Designing a nanobody against a NIPSNAP family protein

The surface covered by this nanobody had two parts: a helical face with exposed leucines among charged side chains, and neighboring beta strands offering backbone hydrogen bonds. It belonged to a NIPSNAP family protein from a Rhodospirillaceae bacterium. All structures and binding outcomes here were computed, and none was tested at the bench.

Target sequence: MIYEERIYTIQPGKMVEYLKNYEELGLPVQKEVLGRLVGFWHTEVGGLNKVVHIWGYDSLDDRLEKRQILASHPDWPTYLDVALPLIIEQENRVLIPASFSPLK

Starting nanobody: QVQLQESGGGLVQAGGSLRLSCAASGNVDILDLMGWYRQAPGKEREFVAAIRGSGRTFYADSVKGRFTISRDNAKNTVYLQMNSLKPEDTAVYYCASFDDGYWGQGTQVTVSS

Folding the sequences together gives this model.
Amino acid sequence: MIYEERIYTIQPGKMVEYLKNYEELGLPVQKEVLGRLVGFWHTEVGGLNKVVHIWGYDSLDDRLEKRQILASHPDWPTYLDVALPLIIEQENRVLIPASFSPLK
Amino acid sequence: QVQLQESGGGLVQAGGSLRLSCAASGNVDILDLMGWYRQAPGKEREFVAAIRGSGRTFYADSVKGRFTISRDNAKNTVYLQMNSLKPEDTAVYYCASFDDGYWGQGTQVTVSS
């Protein structure tokens, strides 16, 4: 199992709007297509205005296939229309669990 | 493993046009949603435009009708045609991959009145 961490910086003052749009429009599509949401958080202390979400995949090939299905999903552009203007920075990384991790 | 290189910035008078280019190199097969952000001095970074490999486009309201994003998939290059430029468009423009968080180093666009 591999994991992808995605970190987005949201426009100051727009976190509530971003989370509402994601819950209503983005999350249903991602749950259908990706299926393995480990968690979704937003910052309380430290680097403000960030969301952090982690997804699990069987492999890099599994990730590529599922991301292509997500990209072609007919409802995904509706979410992108309202989400892209609120996201001012994004980064990601693919993680390999250590042998002692609770998630392997 | 992906590098993004912007070009085409410069100084232009209000009402003028510029065309920005963003060339991607490295592991480019994974890039689908690419586009542009901009940041003016003392302001927050803002979304400008994005385009998918399929050609579907997305625009910020402030640039609709004036800017056109396009891409050449064979060259792994995304273009931003900026027409009817205003002093408010003055910023550093960053090319970005929305899929995997790759960013260019930015190109300066300055629109004089």

Each design was made from, and compared with, the best one so far, called the working design.

1. Phenylalanine 98 to arginine and glycine 101 to leucine changed the binder's CDR3 loop. Phe98 had rested against target Leu84 and Gln90, with backbone hydrogen bonds to Arg6 and Gln90, while Gly101 grazed target Gln90 and Asn92. With both changes, the binder was predicted to grip far worse. No reliable bound arrangement emerged. A charge beside target Leu84 or added bulk at binder position 101 could have been responsible.

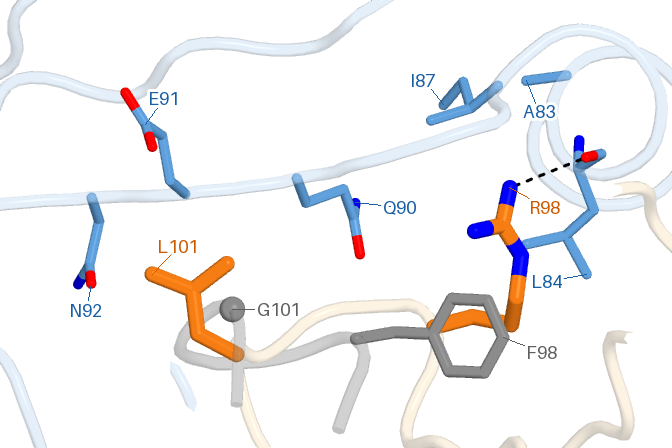
Phenylalanine 98 to arginine and glycine 101 to leucine near target Leu84, Gln90 and Asn92, with old side chains gray, new ones orange and target residues blue. Dashes in these pictures mark polar contacts in a single prediction; the text counts only contacts that most of the models share.

2. Phenylalanine 98 to isoleucine and glycine 101 to leucine replaced the same residues, beside target Leu84, Gln90 and Asn92. The computed verdict was a large loss. Again the binder could not be placed reliably. Isoleucine is uncharged, so suspicion fell on the shared Leu101, although neither change was tested alone.

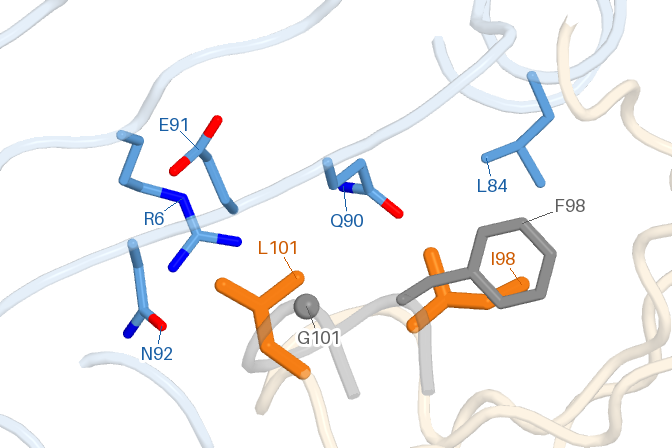
Phenylalanine 98 to isoleucine and glycine 101 to leucine near target Arg6, Leu84 and Gln90.

3. Arginine 52 to leucine, in CDR2, came with phenylalanine 98 to leucine. Arg52 had touched target Ala71 and hydrogen-bonded to its backbone, while Phe98 lay against target Leu84 and Gln90. Relative to the working design, this was a far better predicted binder, and both changes were kept. Leu52 met target Leu80, while Leu98 preserved the backbone bonds without the ring's packing. Pairing leucine with leucine on the helical face plausibly helped, but the credit could not be divided.

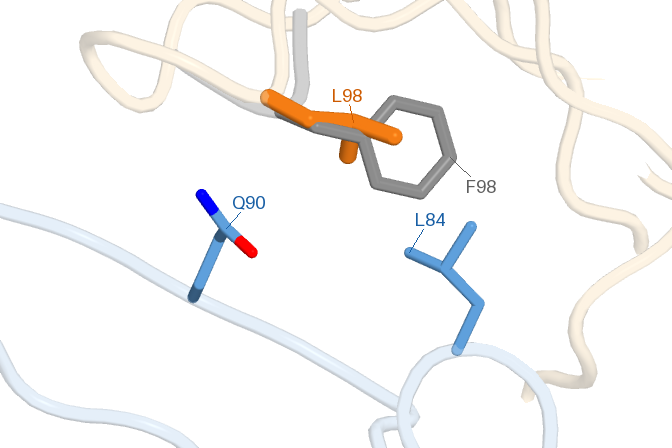
Phenylalanine 98 to leucine beside target Leu84 and Gln90.

4. Glycine 53 to serine altered a CDR2 residue with no lasting target contact. According to the structural model, binding was essentially unaffected, and the change was not adopted. Serine found no steady partner either, which probably explained the indifference.

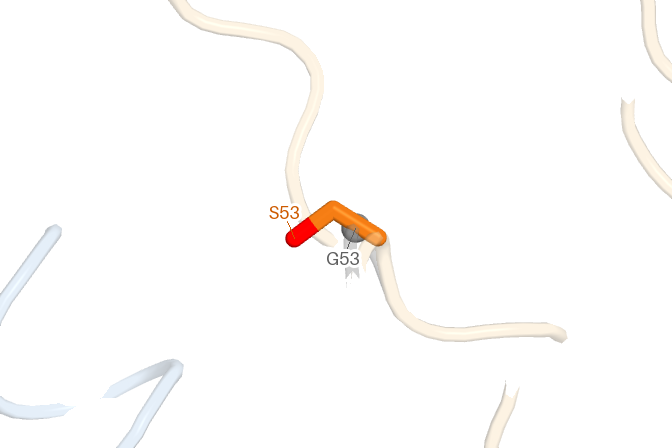
Glycine 53 to serine, with no target residue near enough to draw.

5. Methionine 34 to phenylalanine, in CDR1, accompanied leucine 98 to phenylalanine. Met34 had no regular target contact, and Leu98 bonded through its backbone to target Arg6 and Gln90. With this pair, the modeled grip was about the same, so the working design stood. Phe34 stayed out of the interface. Phe98 touched target Tyr8, Leu84, Ile87 and Gln90 but lost the backbone bond to Gln90, perhaps an even trade.

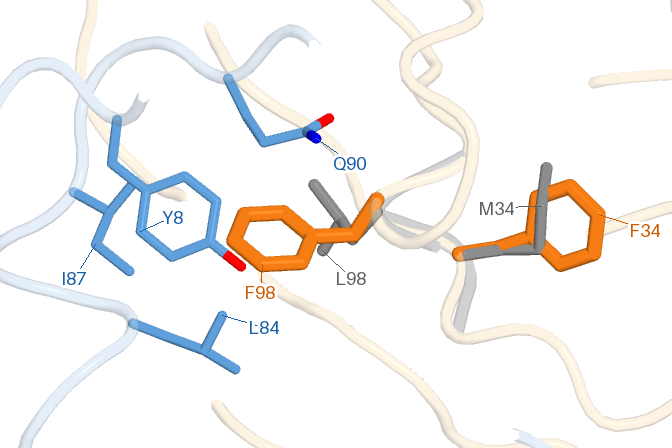
Leucine 98 to phenylalanine and methionine 34 to phenylalanine, with target Tyr8, Leu84, Ile87 and Gln90.

6. Leucine 52 to tryptophan was combined with aspartate 99 to asparagine in CDR3. Leu52 had leaned on target Leu80, and the Asp99 backbone bonded to target Arg6. The prediction came back as a heavy loss, with no dependable complex to inspect. Tryptophan may have been too large, or the loop may have needed its negative charge near the target's arginines.

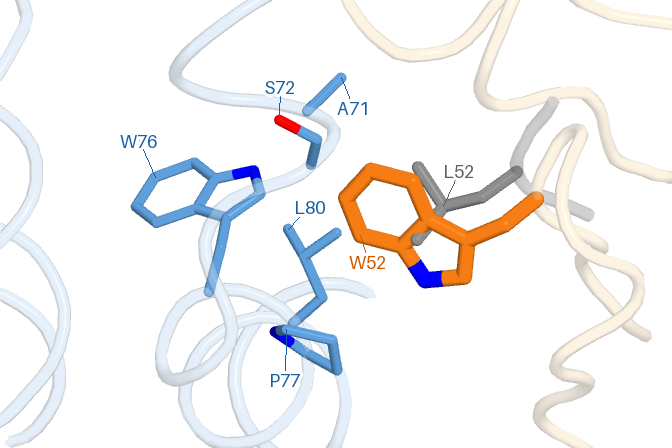
Leucine 52 to tryptophan near target Ala71, Trp76, Pro77 and Leu80.

7. Isoleucine 30 to glycine removed a CDR1 side chain that only brushed target Leu64. Compared with the working design, this made a better binder in the prediction, and it was carried forward. Gly30 brushed the same leucine, so the contacts did not explain the gain. Glycine may have let the loop settle more comfortably.

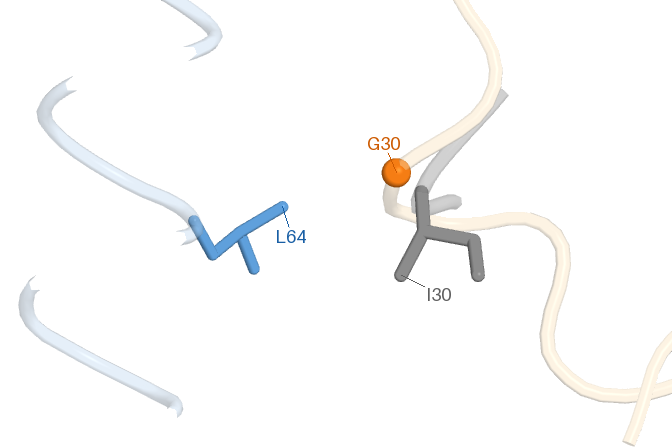
Isoleucine 30 to glycine near target Leu64.

8. Leucine 98 to asparagine put a polar group on a residue whose backbone bonded to target Arg6. The model indicated decreased binding. Asn98 instead bonded to target Gln90 through both backbone and side chain, and binder Asp100 lost its hydrogen bond to target Asn92. The new bonds apparently did not repay those losses, and a nonpolar side chain may have better suited the neighborhood of target Leu84.

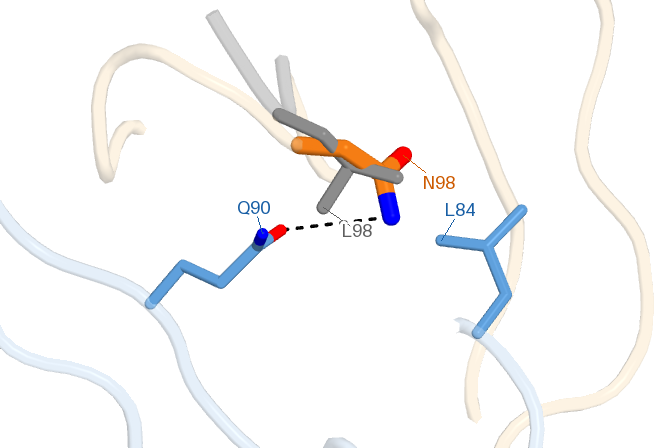
Leucine 98 to asparagine beside target Leu84 and Gln90.

9. Leucine 52 to glutamate and serine 54 to aspartate added two acids to CDR2. Leu52 had contacted target Leu80, whereas Ser54 had no stable partner. With these changes, the binder was expected to hold far less well. Glu52 only skimmed target Ala71, Trp76, Pro77 and Leu80, Asp54 remained unengaged, and binder Arg56 lost its salt bridge to target Asp81. Negative charge probably suited neither the nonpolar patch nor the aspartate beside it.

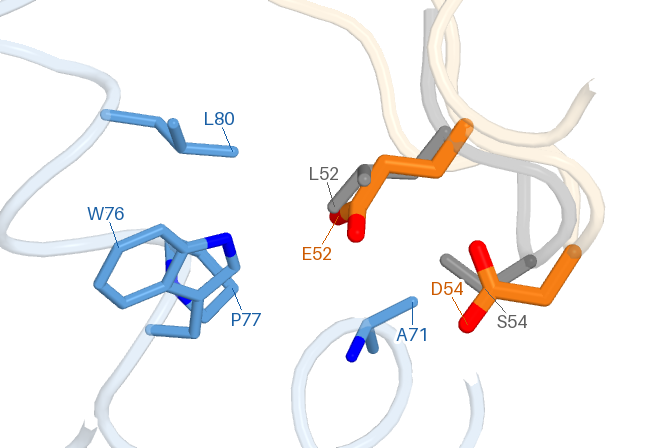
Leucine 52 to glutamate and serine 54 to aspartate, with target Ala71, Trp76, Pro77 and Leu80.

10. Phenylalanine 58 to asparagine replaced a CDR2 ring spanning target Pro77, Leu80, Asp81 and Leu84. The computed verdict was a loss. Asn58 hydrogen-bonded to Asp81 and still touched Leu84, but gave up Pro77 and Leu80, and binder Asp100 lost its bond to target Asn92. One polar contact seemed a poor exchange for broad nonpolar coverage.

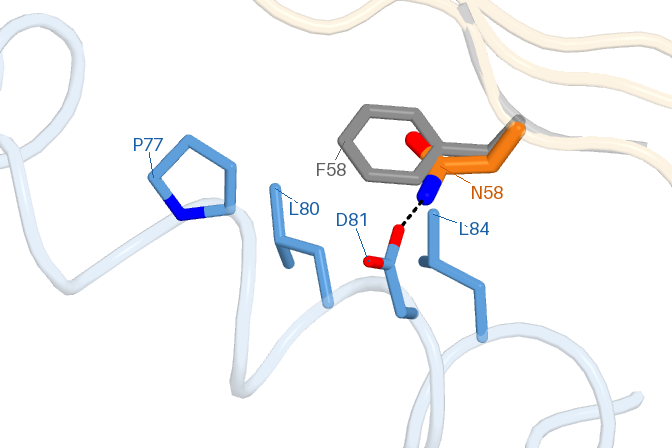
Phenylalanine 58 to asparagine against target Pro77, Leu80, Asp81 and Leu84.

11. Aspartate 32 to arginine, in CDR1, came with aspartate 100 to alanine, in CDR3. Asp32 had touched target Ala71. Asp100, though close to the like charge of target Glu4, had formed a salt bridge with Arg63 and a hydrogen bond with Asn92. Against the working design, this was predicted to be a far poorer binder. It found no convincing placement. Alanine could not keep the salt bridge, and Arg32 may have been repelled by target Arg67.

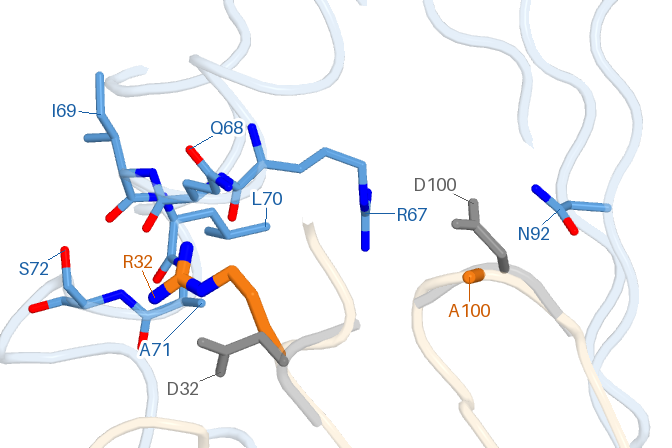
Aspartate 32 to arginine and aspartate 100 to alanine, laid onto the earlier design's pose, near target Arg67, Gln68, Ala71 and Asn92.

12. Phenylalanine 58 to isoleucine was paired with glycine 101 to glutamate. Phe58 had covered target Pro77, Leu80, Asp81 and Leu84, and in this comparison the Gly101 backbone bonded to target Gln90. According to the model, binding decreased. Ile58 no longer reached Pro77. Glu101 made a backbone bond to target Asn92 but pressed against Glu91, and binder Trp103 lost its hold on target Glu89 and Gln90. Charge repulsion and lost contacts probably outweighed some new packing by binder Leu52 and Leu98.

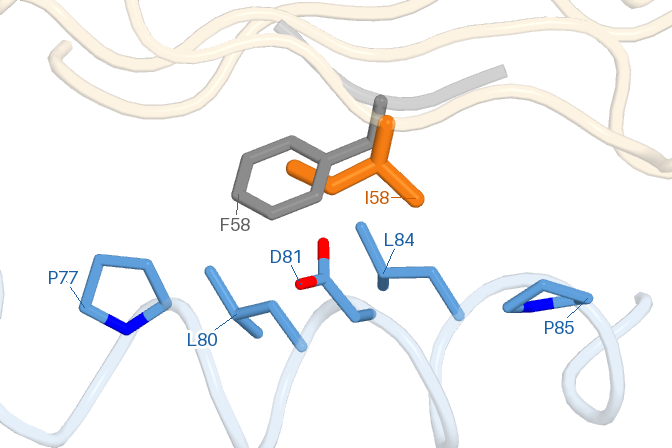
Phenylalanine 58 to isoleucine near target Pro77, Leu80, Asp81 and Leu84.

13. Aspartate 32 to phenylalanine was combined with glycine 53 to serine. Asp32 had rested on target Ala71 alone, and Gly53 had no consistent contact. With both changes, the predicted grip improved, and this became the working design. Phe32 lay across target Leu64, Arg67, Gln68 and Ala71. Binder Leu52 also reached Ala71 and the Asp99 backbone bonded to target Arg63, although Asp100 lost its bond to target Asn92. Ser53 remained unengaged and had been neutral alone, so the ring's coverage of the helix was the likely cause.

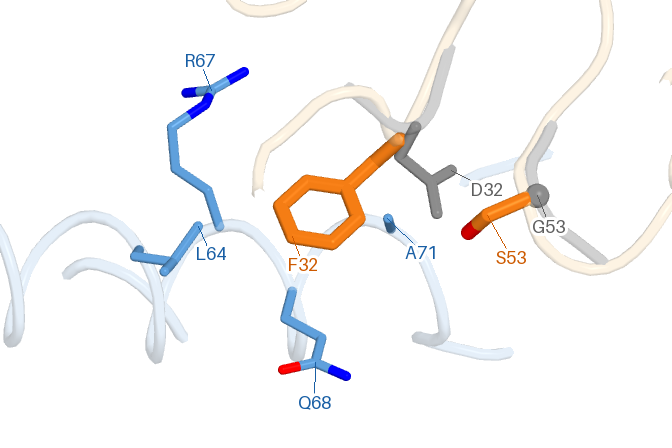
Aspartate 32 to phenylalanine and glycine 53 to serine, with target Leu64, Arg67, Gln68 and Ala71.

14. Aspartate 99 to alanine and glycine 101 to arginine made CDR3 more positive. The Asp99 backbone had bonded to target Arg6 and Arg63, while Gly101 lightly touched target Gln90, Glu91 and Asn92. The modeled result was a large loss, without a trustworthy bound structure. The charge shift near the target's arginines, or crowding at binder position 101, might have unseated the loop.

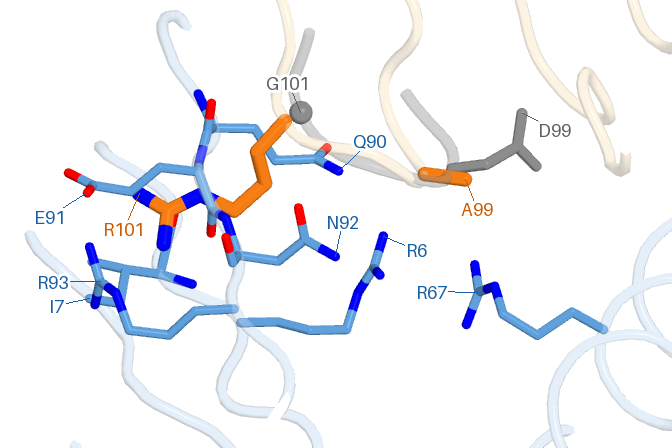
Aspartate 99 to alanine and glycine 101 to arginine, laid onto the earlier design's pose, near target Arg6, Arg67, Gln90 and Glu91.

15. Phenylalanine 32 to aspartate came with phenylalanine 58 to tyrosine. Phe32 had covered target Leu64, Arg67, Gln68 and Ala71, and Phe58 the patch around target Leu80. Relative to the working design, the pair made a far poorer predicted binder. Asp32 retained only Ala71, while Tyr58 kept the old ring's partners. Binder Tyr37, Leu52 and Arg56 lost their packing against target Ile88, Ala71 and Pro77, respectively. Uncovering the helix probably hurt, but the drop exceeded the gain in design 13, so the added hydroxyl may also have cost something.

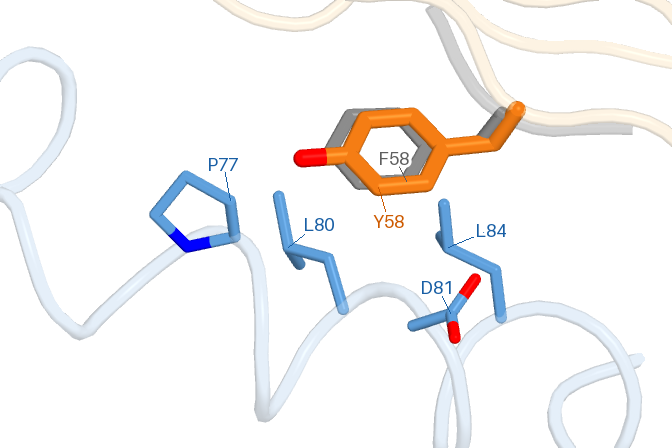
Phenylalanine 58 to tyrosine against target Pro77, Leu80, Asp81 and Leu84.

16. Aspartate 29 to serine, in CDR1, accompanied leucine 52 to phenylalanine. Asp29 had grazed target Leu64, and Leu52 sat against target Ala71 and Leu80. The structural model pointed to weaker binding. Ser29 still only grazed Leu64. Phe52 added target Trp76 to its contacts, but binder Leu33 lost target Leu80, suggesting that the larger ring displaced a useful neighbor.

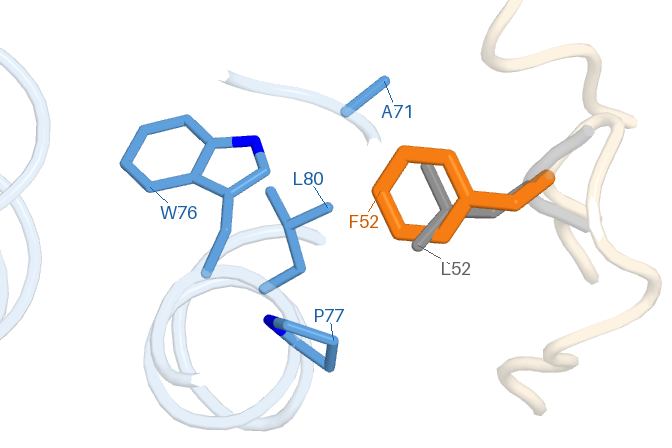
Leucine 52 to phenylalanine near target Ala71, Trp76, Pro77 and Leu80.

Design 13 was the best overall, with a confidently modeled interface and far better predicted binding than the start. It carried isoleucine 30 to glycine, aspartate 32 to phenylalanine, arginine 52 to leucine, glycine 53 to serine and phenylalanine 98 to leucine.

Final nanobody: QVQLQESGGGLVQAGGSLRLSCAASGNVDGLFLMGWYRQAPGKEREFVAAILSSGRTFYADSVKGRFTISRDNAKNTVYLQMNSLKPEDTAVYYCASLDDGYWGQGTQVTVSS

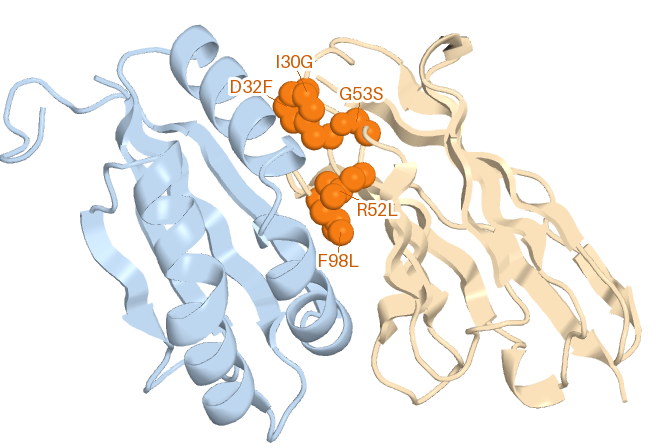
The final complex, with the target pale blue, the binder pale orange and side chains that differ from the start as orange spheres.

On the helices, the predictions favored nonpolar side chains of fitting size: binder Phe32 over the stretch from target Leu64 to Ala71, Leu52 and Leu33 against target Leu80, and Phe58 between target Pro77 and Leu84. Binder Arg56 added a salt bridge to target Asp81. Along the strands they favored a CDR3 that kept its backbone hydrogen bonds, with leucine or phenylalanine at 98, aspartates at 99 and 100, and glycine at 101. The binder's framework residues Tyr37, Phe47 and Trp103 completed the interface but were never varied, and glycine was preferred to isoleucine at peripheral position 30.

The predictions disfavored asparagine at binder positions 58 and 98, even though it made new hydrogen bonds. They also went against charged or aromatic residues at 52, charge at 32, removal of either CDR3 aspartate and each side chain tried at 101, although those warnings came from paired changes and were less certain.